Interviewer: The target is a STAS domain-containing protein from Sphingomonadaceae.

Target sequence: MSVTIGQDRIILTGAATVEDAERLLAALLDHPTHVIDVSSLVRAHLAVVQLLHAAGRPLSGVPQDNFLREVVLGPLMNP

Starting minibinder: PHNLKEALKAVTKDDIEKVKKEAKKIIKKAKEQGKTEIAELIEDSLDDMKFQIAQIYVSGKSPQILVNLMLKMLN

A model of the two together, with the target as the first chain:
Amino acid sequence: MSVTIGQDRIILTGAATVEDAERLLAALLDHPTHVIDVSSLVRAHLAVVQLLHAAGRPLSGVPQDNFLREVVLGPLMNP
Amino acid sequence: PHNLKEALKAVTKDDIEKVKKEAKKIIKKAKEQGKTEIAELIEDSLDDMKFQIAQIYVSGKSPQILVNLMLKMLN
Repeated sequence: MSVTIGQDRIILTGAATVEDAERLLAALLDHPTHVIDVSSLVRAHLAVVQLLHAAGRPLSGVPQDNFLREVVLGPLMNP
Repeated sequence: PHNLKEALKAVTKDDIEKVKKEAKKIIKKAKEQGKTEIAELIEDSLDDMKFQIAQIYVSGKSPQILVNLMLKMLN
């Protein structure tokens, strides 16, 4: 799994682990205006999920996995 | 605390145990409802509870938001 810094977004790819939550936190602090692209996110440790929730950033893209999209990220996409 | 190192120092054993206790209740309910993916997601997080609570403190929030998030996923 990776956390990648793009021009206007932070890109989450693959299966996000607890170590990726640490990287994501650093990326959010370093790039206060970037959105978070979740289109290639497959799975996420709860530490990553709660960070997405707490950060309040706009999410870009839609994960393909139904559980991730509907259950895990649903509260962020459907307030 | 505004950085992760200071936040880790602020996390108490009581914080960790209270959140873990609630998480375990939710894991049990998820398994009873056949929602094994939710149970697994939460189970995988138990060993990292101090780190998760520290991140919440960096965000200026209460550990209760993690419990609320787990409950929202279950419902």

Designer: All structures and binding effects here are predictions from computer-modelled interfaces, not measurements.

Interviewer: In the binder's helix 5, I65 only grazes target A54. Is I65F worth pursuing for binding?

Designer: Yes, it is predicted to bind far better and becomes the current lead. F65 rests against target H53 and A54, so the ring probably covers surface that isoleucine hardly reaches.

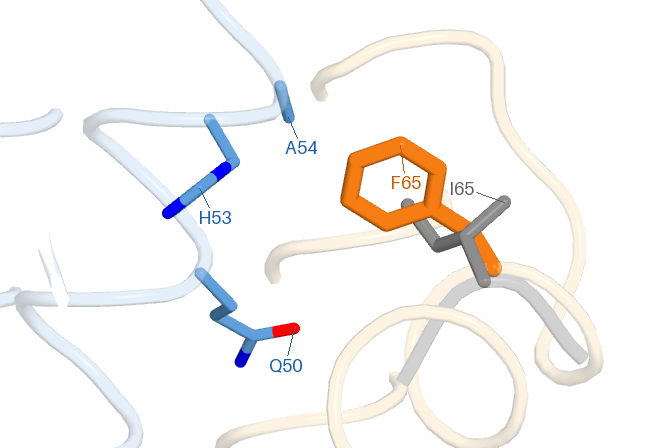
I65F beside target Q50, H53 and A54, with the old side chain gray, the new one orange and target residues blue. Throughout, dashed lines are the polar contacts of just the one model drawn; some don't hold up in repeat predictions, and the text doesn't count them.

Interviewer: F65E swaps that ring on target H53 and A54 for an acid. Is this the better binder?

Designer: No, it is predicted worse, so F65 stays. Glutamate finds no stable contact, suggesting this patch needs nonpolar bulk.

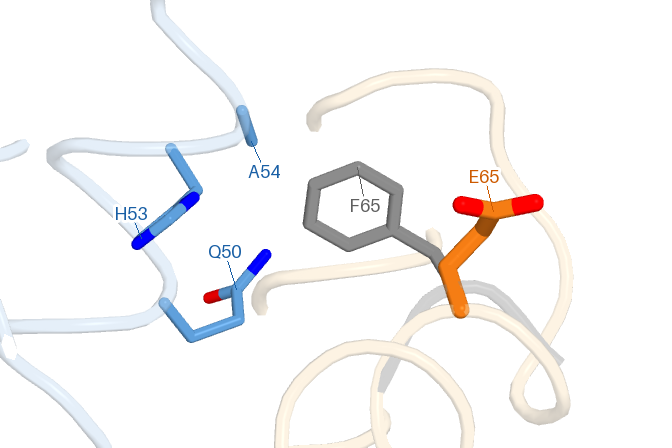
F65E beside target Q50, H53 and A54.

Interviewer: S45 in helix 3 touches target L46. After S45T, does the design bind more or less avidly?

Designer: Less avidly, the model suggests. Threonine still touches L46, so the contacts don't explain the loss.

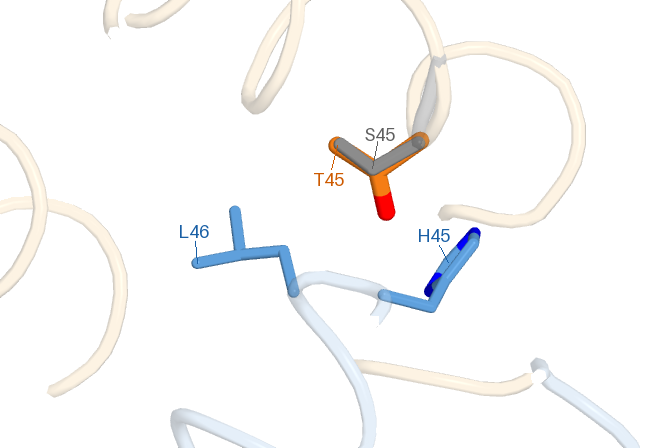
S45T near target H45 and L46.

Interviewer: The binder's loop residue D48 contacts target V18 and hydrogen-bonds to target H45. Imagine changing only that, with D48A. How would affinity compare?

Designer: Predicted affinity is comparable, and D48 stays. Alanine merely brushes both residues, but a new backbone hydrogen bond between binder D44 and target H45 may compensate.

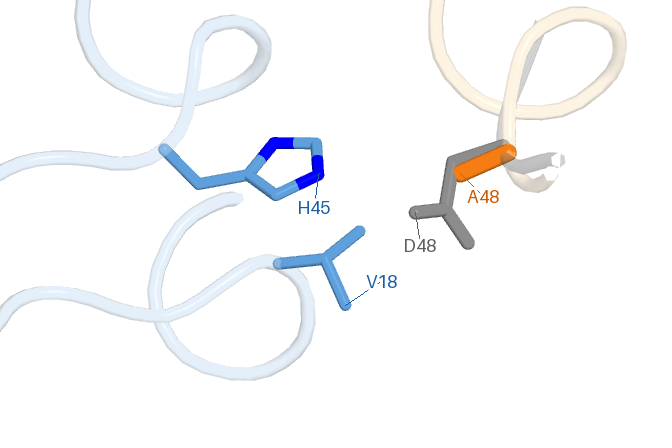
D48A near target V18 and H45.

Interviewer: L69 in helix 5 lies against target V49, Q50 and H53. Is L69F worth pursuing?

Designer: No, computed binding is far worse. The ring adds target L46, but binder L66 loses that residue, Q55 loses target L51, and Q52 loses its hydrogen bond to the target's A47 backbone. The bulk probably displaces its neighbours.

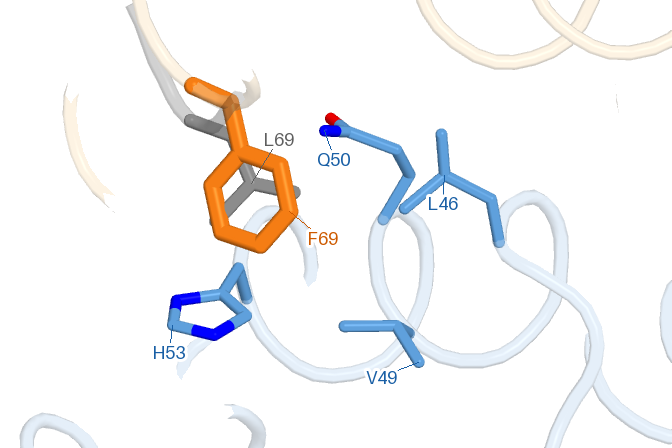
L69F among target L46, V49, Q50 and H53.

Interviewer: Q55 in helix 4 hydrogen-bonds to the target's A47 backbone and touches its L51. Is Q55H predicted to be better?

Designer: No, predicted worse. Histidine shifts to target A21 and L25, while binder F51 loses target E22. The rigid ring may fit glutamine's space poorly.

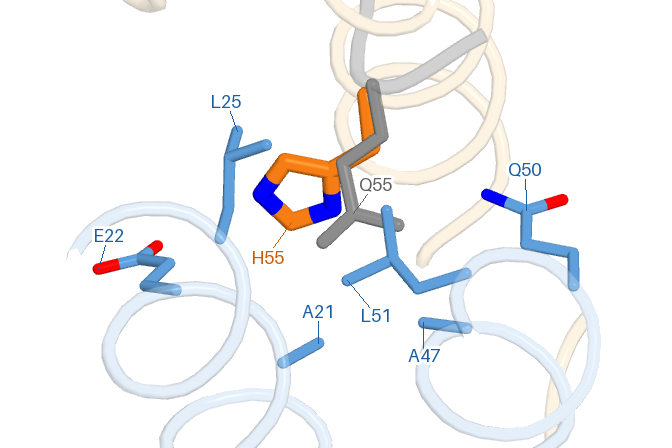
Q55H among target A21, E22, L25, A47, Q50 and L51.

Interviewer: Its neighbour I56 leans on target Q50. After I56Y, is binding more or less avid?

Designer: Far less avid, by prediction. Tyrosine keeps Q50, and some contacts form elsewhere, but binder F65 loses target H53 and A54. The larger side chain plausibly pushes that valuable ring aside.

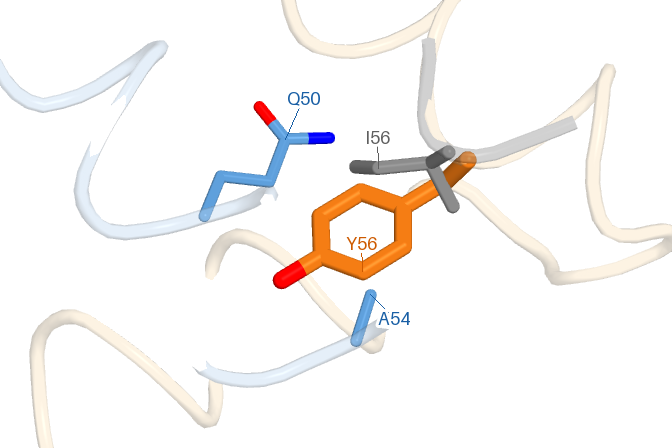
I56Y near target Q50 and A54.

Interviewer: Return to Q55, with its hold on target A47 and L51. How would a design differing only by Q55V compare?

Designer: Expected affinity is roughly unchanged, so Q55 stays. Valine gives up the hydrogen bond but keeps target L51, which histidine loses. That packing may matter more than the bond.

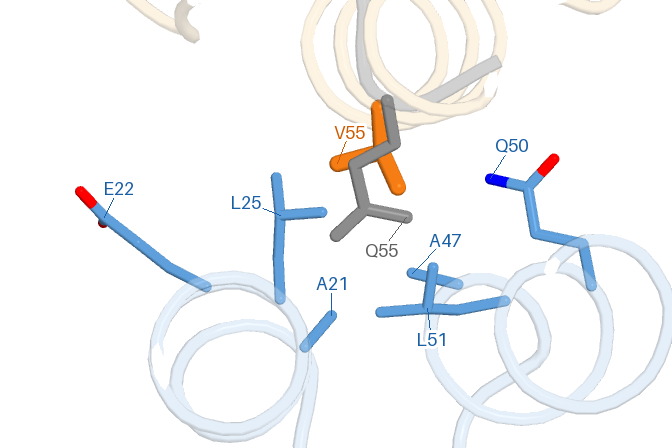
Q55V among target A21, E22, L25, A47, Q50 and L51.

Interviewer: Binder S45 touches target L46, and V58 in helix 4 touches target L25. Is S45F+V58M worth pursuing?

Designer: No, it is predicted to bind far worse. The binder cannot be placed reliably, so there are no contacts to interpret. Crowding at position 45 is possible, but either replacement could be responsible.

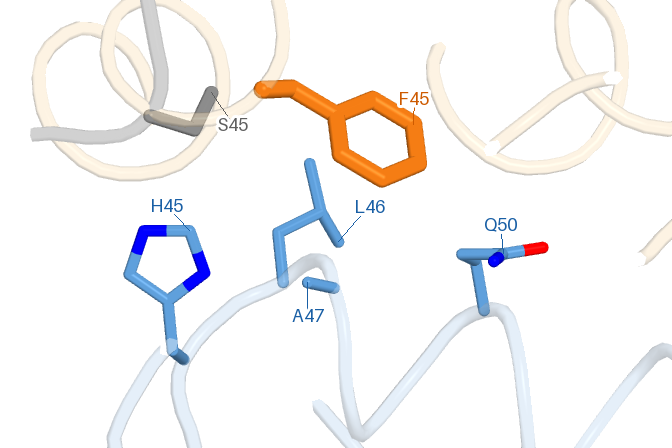
S45F near target H45, L46, A47 and Q50.

Interviewer: I38 in helix 3 meets target F67 and V71, while I56 meets target Q50. Is I38L+I56L the better binder?

Designer: Yes, predicted better, and both replacements join the current lead. L38 keeps only F67, L56 keeps Q50, and binder L41 gains target A44 and H45, although binder E37 approaches the similarly charged target D65. The leucines may seat the helices better, but neither earns separate credit.

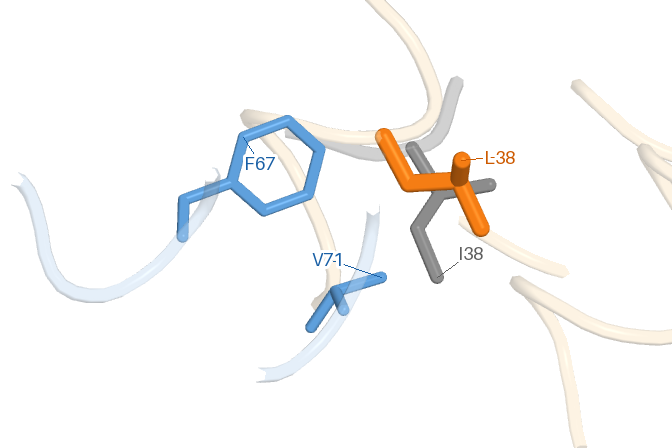
I38L near target F67 and V71.

Interviewer: S45 sits against target L46, and S59 in helix 4 skims target L51 and A54. Does S45H+S59M bind more or less avidly?

Designer: Less avidly, in the model. The new histidine hydrogen-bonds to the target's H45 and touches its L46, while methionine covers target L25, L51, A54 and A55. However, binder L4, L41 and D48 lose target E22, A44 and V18 respectively, which may outweigh the gains.

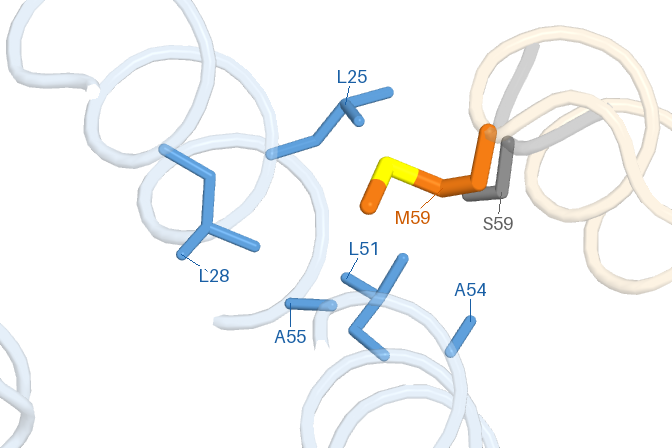
S59M among target L25, L28, L51, A54 and A55.

Interviewer: M73 in helix 5 rests on target V71 and V72. Imagine the current lead with only M73E. How would affinity compare?

Designer: Predicted affinity is lower. Glutamate hardly reaches those valines or target H53, and binder L41 and L69 lose target A44 and V49 respectively. A charge probably suits this greasy patch poorly.

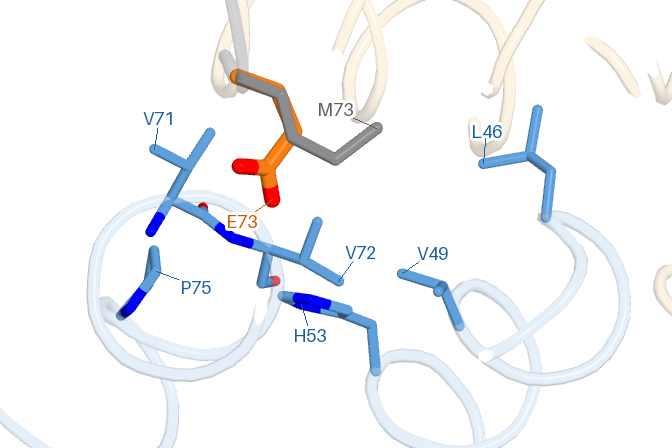
M73E among target L46, V49, H53, V71, V72 and P75.

Interviewer: In helix 3, E37 touches target F67 near D65, and L41 contacts target A44, H45, L46 and F67. Is E37K+L41F worth pursuing?

Designer: Not for binding, which is predicted unchanged, so neither is kept. Lysine retains F67 and removes the like-charge pairing. Phenylalanine trades target A44 for V49 and V72, while binder L69 loses V49. Gains and losses may cancel.

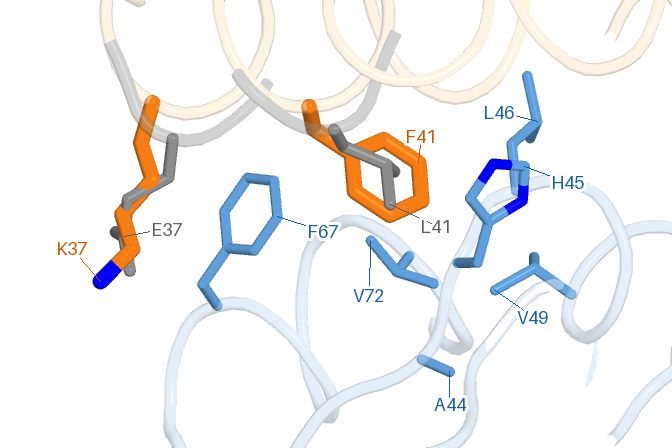
E37K+L41F among target A44, H45, L46, V49, F67 and V72.

Interviewer: Binder S59 still only skims target L51 and A54. Is S59M alone predicted to be better?

Designer: Yes, predicted better, and it becomes the current lead. Methionine spans target L25, L51, A54 and A55, apparently filling a nonpolar hollow. This also points to histidine as the liability in S45H+S59M.

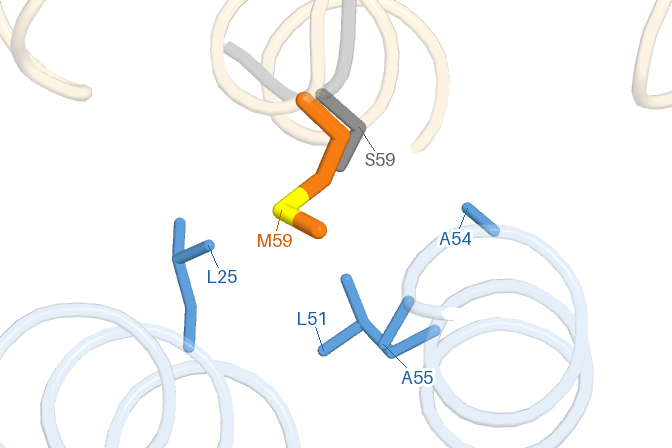
S59M among target L25, L51, A54 and A55.

Interviewer: Binder F65 lies on target H53 and A54. After F65V, is binding more or less avid?

Designer: Less avid, the prediction says. Valine makes no lasting contact, and binder M59 and K61 lose target L51 and A54 respectively. Being nonpolar seems insufficient without reach.

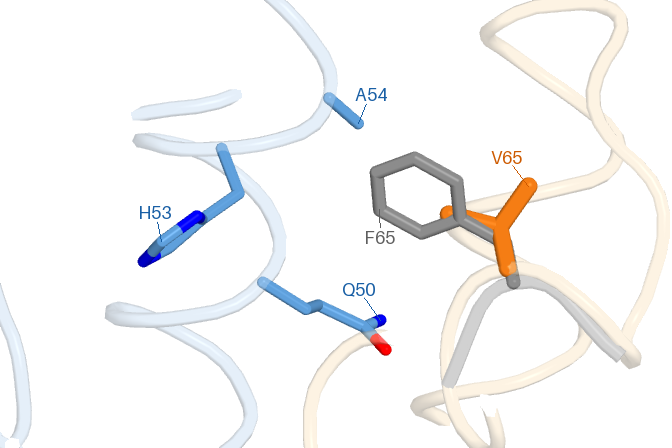
F65V beside target Q50, H53 and A54.

Interviewer: Q52 in helix 4 contacts target A47 and Q50, hydrogen-bonding with both, and the loop's K61 touches target A54. Imagine Q52F+K61V. How would affinity compare?

Designer: Computed affinity is far lower. F52 adds target H45 and L46 but loses the A47 backbone bond, V61 has no settled contact, and binder D48 lets go of target V18 and H45. The ring may disrupt this polar cluster, though the replacements' effects cannot be separated.

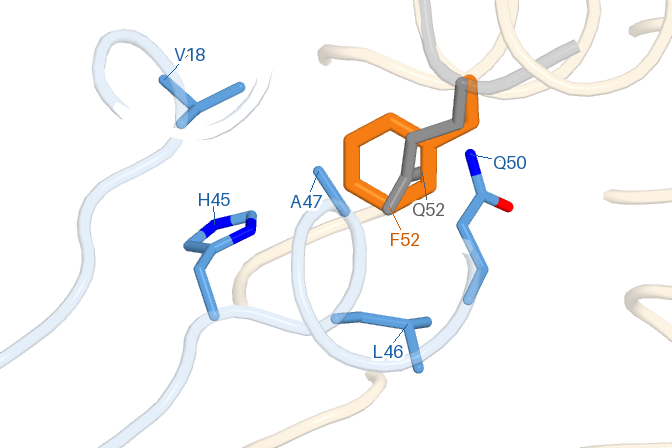
Q52F among target V18, H45, L46, A47 and Q50.

Interviewer: Which design ranks best overall?

Designer: The one carrying I38L+I56L+S59M+I65F. It has a confidently modelled interface and is predicted to bind far better than the start.

Final sequence: PHNLKEALKAVTKDDIEKVKKEAKKIIKKAKEQGKTELAELIEDSLDDMKFQIAQLYVMGKSPQFLVNLMLKMLN

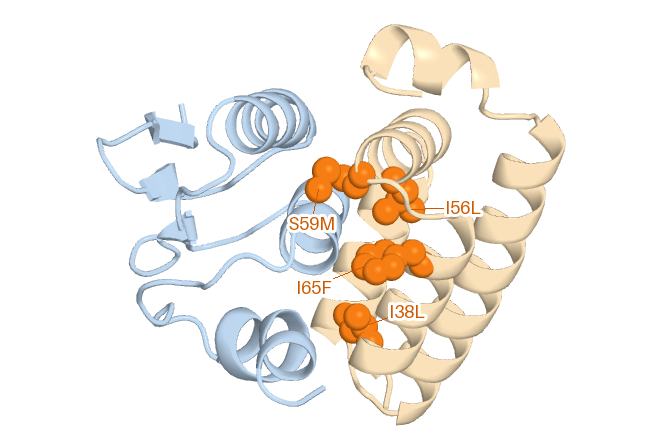
The final complex, with the target pale blue, the binder pale orange and side chains differing from the start as orange spheres.

Interviewer: What does this target want from a binder?

Designer: The predictions favor nonpolar side chains with enough reach: phenylalanine at binder position 65 for target H53 and A54, methionine at 59 for target L25, L51, A54 and A55, and methionine at 73 for target V71 and V72. Leucines at 38 and 56 are favored as a pair.

Around target H45 to Q50, they favor keeping the binder's small S45, polar Q52 and aliphatic L69, while position 48 tolerates alanine and 55 tolerates valine. They disfavor glutamate at 65 or 73, valine at 65, threonine or histidine at 45, and the rings tried at 55, 56 and 69. An added contact seems to help little when it costs neighbouring residues theirs.